# Reading a nanobody interface, one substitution at a time

A tryptophan on a strand of the target, a bacterial CXXX repeat peptide modification system protein, offers its backbone to a nanobody's CDR3 loop. The rest of the site spans a neighboring loop and a helical surface.

Target sequence: MHSEKVGMVTQEEKNRVMSLHERILGLEELLVSYGRQANIQEEKDELYERLVTDIGATKLKLQNWWDDMYCKYHWKSLEGCNWHIDFQTNEIFLDKNTP

Starting nanobody: QVQLVESGGGLVQAGDSLRLSCAASGRLSIYSSIGWFRQALGKEREFVAVIRWSDDKTYYTDSVKGRFTISRDNAKNTVYLQMNSLKPEDTAVYYCARRDLNINRPLPTRSSYDYWGQGTQVTVSS

Every structure here is a computer model, and every effect on binding is predicted from those models rather than measured. Residues are numbered sequentially along each chain, not by an antibody scheme. Each trial makes one substitution in the current lead, the best design so far.

## CDR3 beside the target's Tyr70 and Gln63

Trial 1. The binder's Pro108 rests against the target's Tyr70. What does changing proline 108 to asparagine do?

Result: The substitution is computed to be favorable and joins the current lead. Asn108 keeps the contact and adds a hydrogen bond to Tyr70, which proline's side chain cannot form and which probably explains the gain.

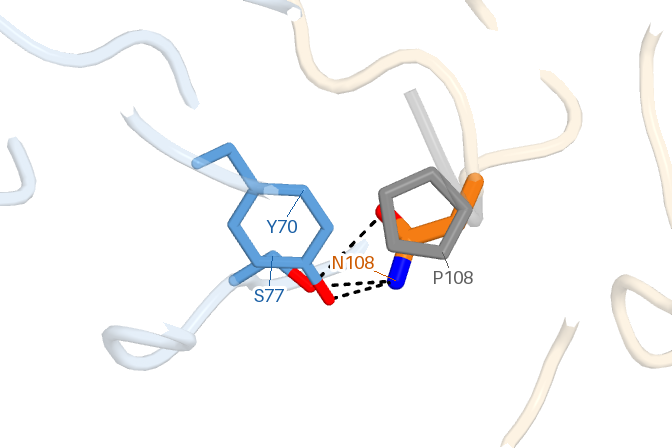
Proline 108 to asparagine near Tyr70 and Ser77, with the old side chain gray, the new one orange and target residues blue. Here and below, any dashes link polar atoms that lie close in one sampled model; some don't hold up in repeat predictions, and the text doesn't count them.

Trial 2. The backbone of the binder's Asn102 hydrogen-bonds to the target's Gln63. How does asparagine 102 to serine fare?

Result: It is computed to be about neutral, so the current lead keeps asparagine. Serine makes the same backbone bond, which may be why little changes.

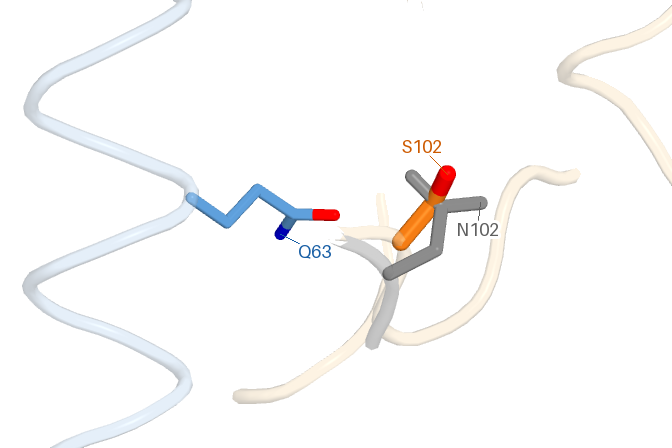
Asparagine 102 to serine beside the target's Gln63.

## CDR2 against the helical surface

Trial 3. The binder's Arg52 lies against the target's Asn64, hydrogen-bonds to it, and forms salt bridges with Asp67 and Asp68. What follows from arginine 52 to isoleucine?

Result: This change is computed to be favorable, and Ile52 is carried forward. It only grazes Asn64 and Asp67, while the binder's Tyr31 gains a backbone hydrogen bond to the target's Gln63. The lost contacts do not explain an improvement, though a smaller residue may let the neighboring loops settle better.

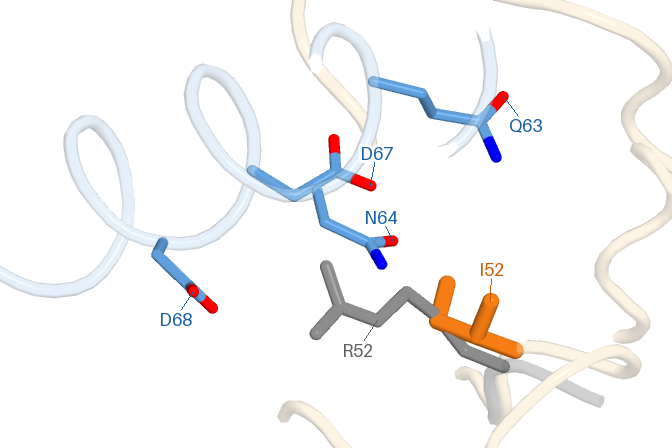
Arginine 52 to isoleucine with the target's Gln63, Asn64, Asp67 and Asp68.

## CDR3 and CDR1 around the target's Gln63

Trial 4. With Ile52 in place, the binder's Asn102 still bonds to Gln63 through its backbone. What does asparagine 102 to serine do now?

Result: Here it is computed to be strongly unfavorable. Ser102 has no stable contact, the binder's Tyr31 and Ile103 lose their links to Gln63, and new contacts form elsewhere. This suggests a shifted pose, and that tolerance for serine depends on the residue at binder position 52.

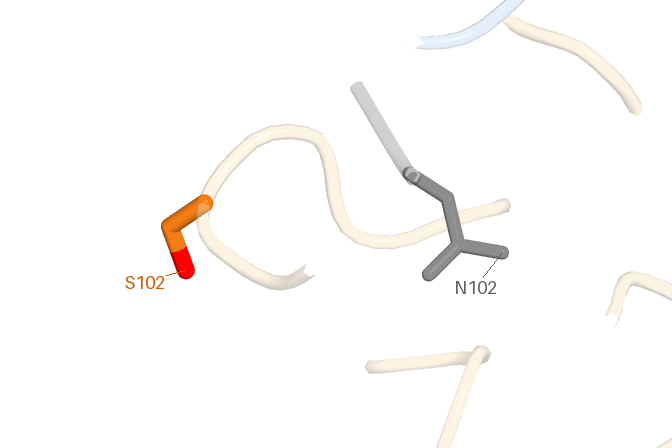
Asparagine 102 to serine, with the old binder laid onto the new pose and no target residue close enough to draw.

Trial 5. The binder's Ile103 nestles among the target's Lys59, Leu62 and Gln63. How does the site respond to isoleucine 103 to aspartate?

Result: The response is computed to be strongly unfavorable. Asp103 merely brushes Leu62, and the binder's Tyr31 loses its bond to Gln63. Despite the nearby lysine, this spot probably wants a nonpolar group against leucine and the carbon stems of its neighbors.

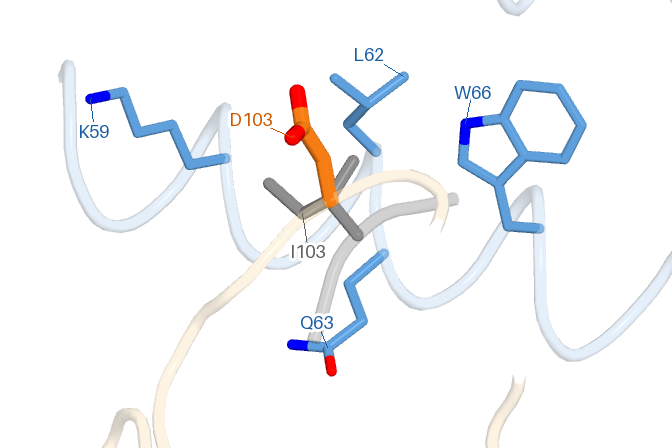
Isoleucine 103 to aspartate with the target's Lys59, Leu62, Gln63 and Trp66.

Trial 6. In CDR1, Tyr31 covers the target's Gly56 and Leu60, and its backbone bonds to Gln63. What comes of tyrosine 31 to arginine?

Result: Arginine is computed to be unfavorable. It only skims the target's Thr53, and the binder's Asn102 and Ile103 lose contact with Gln63 as other contacts form. A flat ring likely suits the surface over a helical glycine better than a flexible, charged chain does.

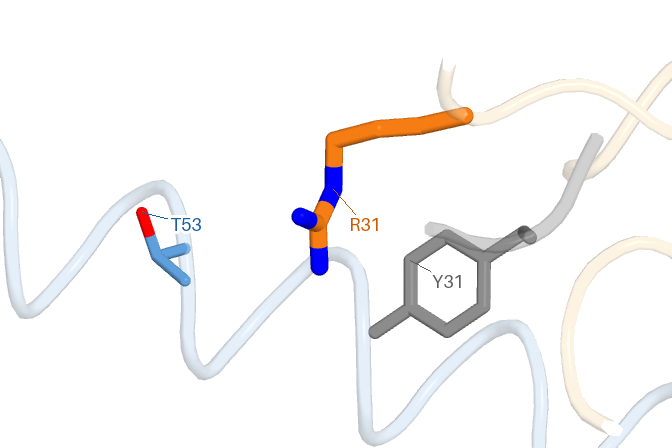
Tyrosine 31 to arginine near the target's Thr53, with the old binder laid onto the new pose.

## From the target's Asp68 to its strand

Trial 7. Tyr59 in CDR2 hydrogen-bonds to the target's Asp68 and touches Cys71. Does tyrosine 59 to lysine help or hurt?

Result: The substitution is computed to be highly unfavorable. The new lysine still touches Cys71, but no salt bridge replaces the lost bond to Asp68. Tyrosine's rigid ring may position a hydrogen-bond donor in a way that lysine does not.

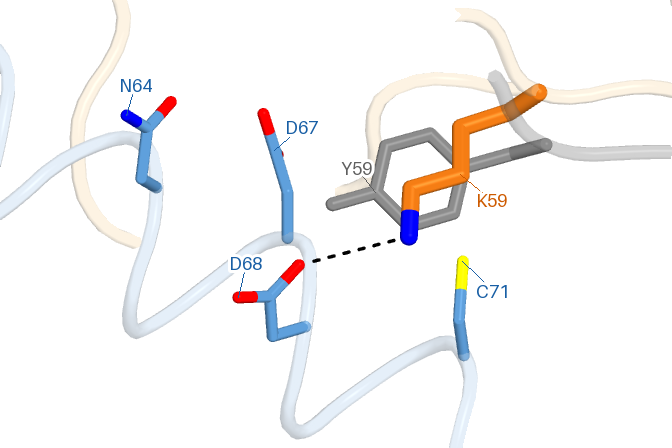
Tyrosine 59 to lysine with the target's Asn64, Asp67, Asp68 and Cys71.

Trial 8. Pro106 in CDR3 sits against the target's Ser77 and Trp83. What happens with proline 106 to methionine?

Result: Methionine is computed to be strongly unfavorable, and the binder can no longer be placed reliably. There are no contacts to interpret, but proline's compact ring may help shape the loop.

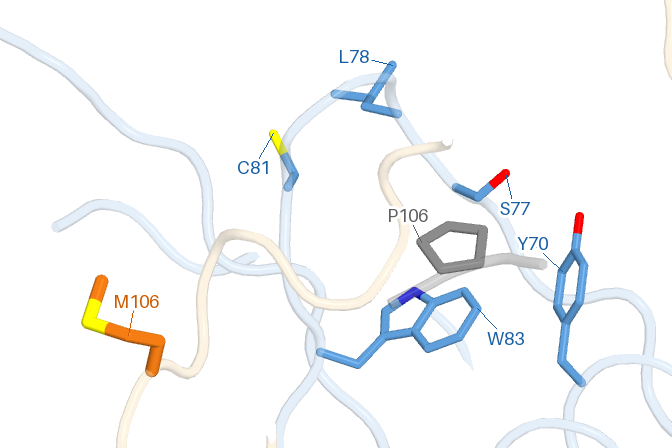
Proline 106 to methionine, laid onto the earlier design's pose, with the target's Tyr70, Ser77, Leu78, Cys81 and Trp83.

Trial 9. The binder's Asn108 touches the target's Tyr70 and hydrogen-bonds to it. Does asparagine 108 to aspartate make a difference?

Result: Aspartate is computed to be favorable and enters the current lead. It keeps both interactions with Tyr70, so these contacts do not explain the gain. One possibility is that a charged carboxylate accepts the hydrogen bond better than an amide.

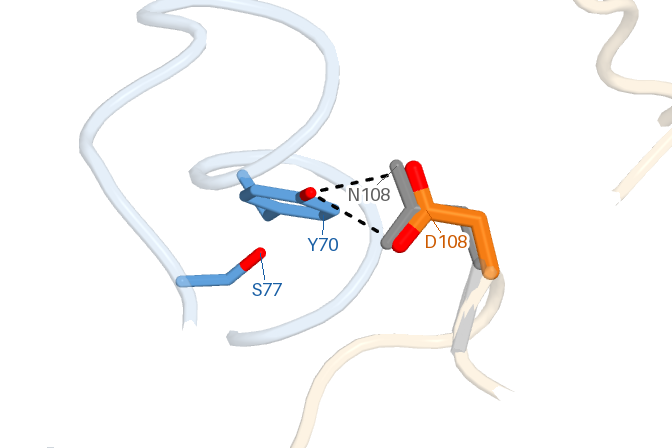
Asparagine 108 to aspartate beside the target's Tyr70 and Ser77.

## Along the middle of CDR3

Trial 10. The binder's Ile103 remains against the target's Lys59, Leu62 and Gln63. How does isoleucine 103 to histidine turn out?

Result: The exchange is computed to be strongly unfavorable. His103 scarcely reaches Gln63, and the binder's Tyr31 loses several contacts. As with aspartate, a more polar side chain seems a poor replacement for a branched hydrocarbon.

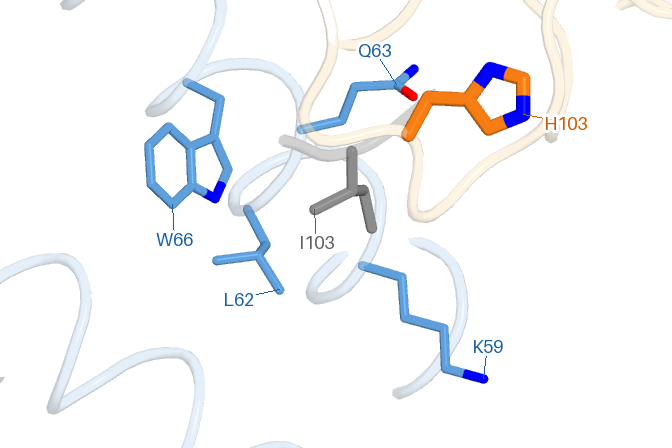
Isoleucine 103 to histidine with the target's Lys59, Leu62, Gln63 and Trp66.

Trial 11. The binder's Asn104 leans on the target's Trp66 and bonds to the backbone of Trp83 through both backbone and side chain. What is the effect of asparagine 104 to glutamine?

Result: It is computed to be highly unfavorable, leaving no trustworthy model of the complex. Glutamine has the same amide one carbon farther out, which may spoil the geometry of the paired bonds.

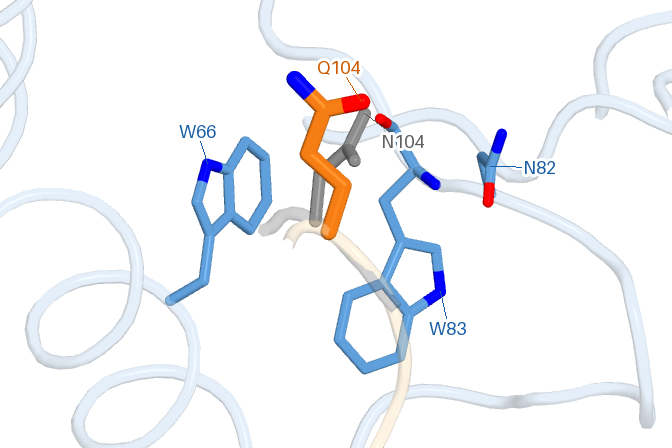
Asparagine 104 to glutamine with the target's Trp66, Asn82 and Trp83.

Trial 12. The binder's Asn102 meets the target's Gln63 through a backbone hydrogen bond. What does asparagine 102 to proline bring?

Result: Proline is computed to be strongly unfavorable. It touches Gln63 without bonding to it, and the binder's Tyr31 loses its own bond there. Proline's missing backbone NH and its restricted shape could both contribute.

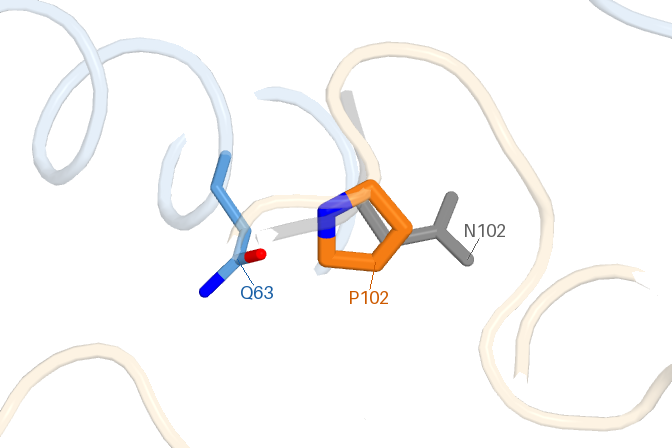
Asparagine 102 to proline beside the target's Gln63.

Trial 13. The binder's Asp108 contacts the target's Tyr70 and hydrogen-bonds to it. How does aspartate 108 to isoleucine compare?

Result: This substitution is computed to be unfavorable. Ile108 touches Tyr70 but cannot bond through its side chain, much like the original proline. The pattern suggests a preference for a hydrogen-bonding partner here.

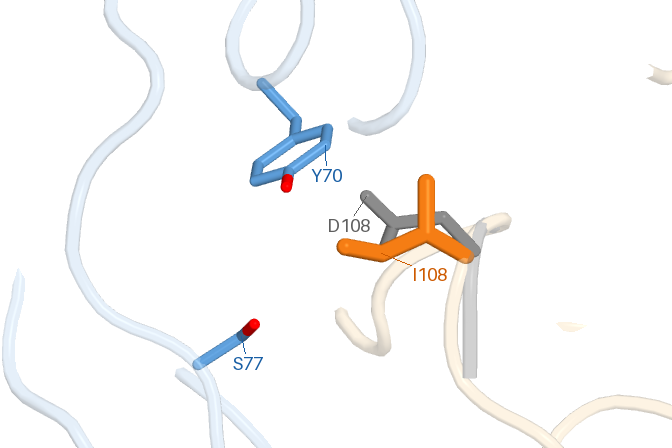
Aspartate 108 to isoleucine near the target's Tyr70 and Ser77.

## Across the helical surface

Trial 14. Lys57 in CDR2 forms a salt bridge with the target's Asp68. What follows from lysine 57 to aspartate?

Result: Reversing the charge is computed to be strongly unfavorable. Asp57 sits close to Asp68, and the two probably repel. Other contacts rearrange, with the binder's Tyr31 losing hold of the target's Lys59, Leu60 and Gln63.

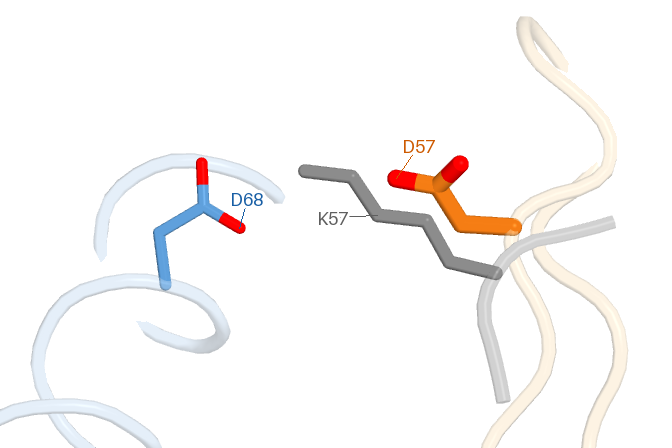
Lysine 57 to aspartate beside the target's Asp68.

Trial 15. The binder's Asn102 uses its backbone to bond with the target's Gln63. How does asparagine 102 to glycine fare?

Result: Removing the side chain is computed to be unfavorable. Gly102 keeps the bond, but the binder's Tyr31, Arg105 and Pro106 each lose a contact. Together with the serine and proline trials, this suggests that asparagine helps maintain the loop's shape, at least alongside Ile52.

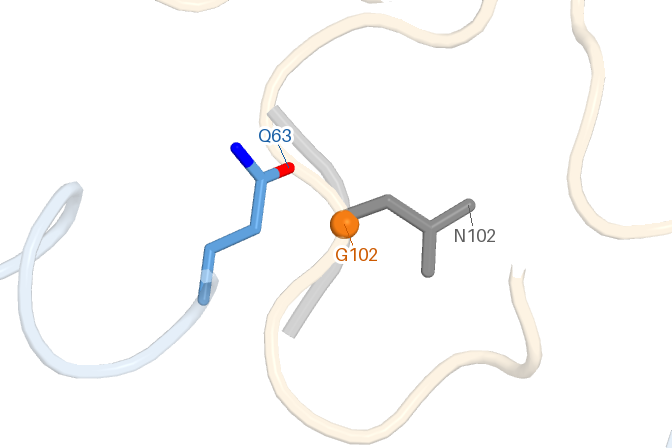
Asparagine 102 to glycine beside the target's Gln63.

Trial 16. In the current lead, Tyr31 lies across the target's Gly56, Lys59 and Leu60, with hydrogen bonds to Gly56 and Gln63. What happens with tyrosine 31 to lysine?

Result: Lysine is computed to be unfavorable. It finds no lasting contact, and the binder's Asn102 and Ile103 leave Gln63, as they do with arginine. Loss of the ring is again a plausible cause, though the added positive charge could also matter.

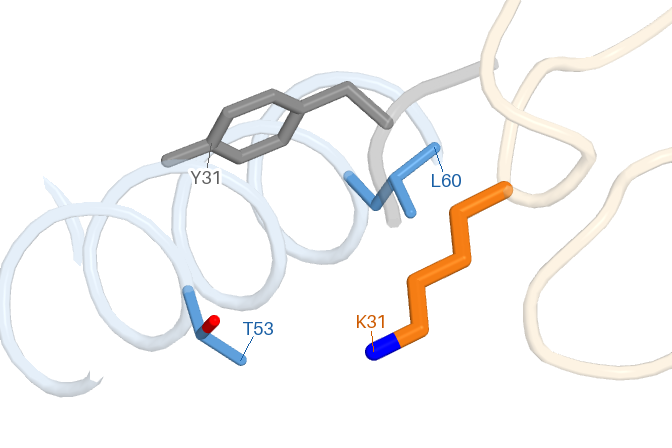
Tyrosine 31 to lysine near the target's Thr53 and Leu60, with the old binder laid onto the new pose.

## The whole interface

The best design comes from trial 9 and differs from the start by arginine 52 to isoleucine and proline 108 to aspartate. It is computed to be far more favorable than the starting nanobody, and its interface is modelled with confidence.

Final sequence: QVQLVESGGGLVQAGDSLRLSCAASGRLSIYSSIGWFRQALGKEREFVAVIIWSDDKTYYTDSVKGRFTISRDNAKNTVYLQMNSLKPEDTAVYYCARRDLNINRPLDTRSSYDYWGQGTQVTVSS

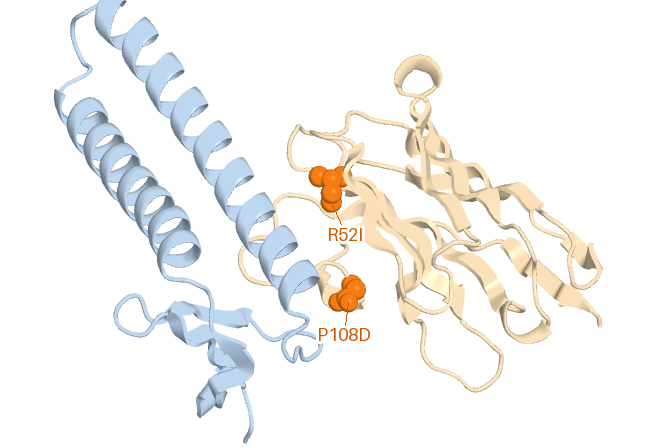
The final complex, with the target pale blue, the binder pale orange and side chains that differ from the start as orange spheres.

Along the target's helical surface, the predictions favor an aromatic Tyr31 over Gly56 and Leu60, a nonpolar Ile103 against Leu62, and Asn102 with its backbone bonded to Gln63. The target's Asp68 is best served by a positive Lys57 and a hydrogen-bonding Tyr59, yet isoleucine is preferred to a salt-bridging arginine at binder position 52.

Toward the strand, they favor the short amide of Asn104 and the compact Pro106 against the target's Trp83, plus a hydrogen-bond acceptor at position 108 for Tyr70, with aspartate the best of those tried. The binder's Arg99 pairs with the target's Asp67, and binder residues 109 to 111 engage Glu79, though no trial tests these positions.

The predictions argue against flexible positive side chains at binder positions 31 and 59, a negative charge at 57, polar replacements at 103 and nonpolar ones at 108. They also favor leaving positions 102, 104 and 106 alone, where even a conservative substitution can carry a large computed cost.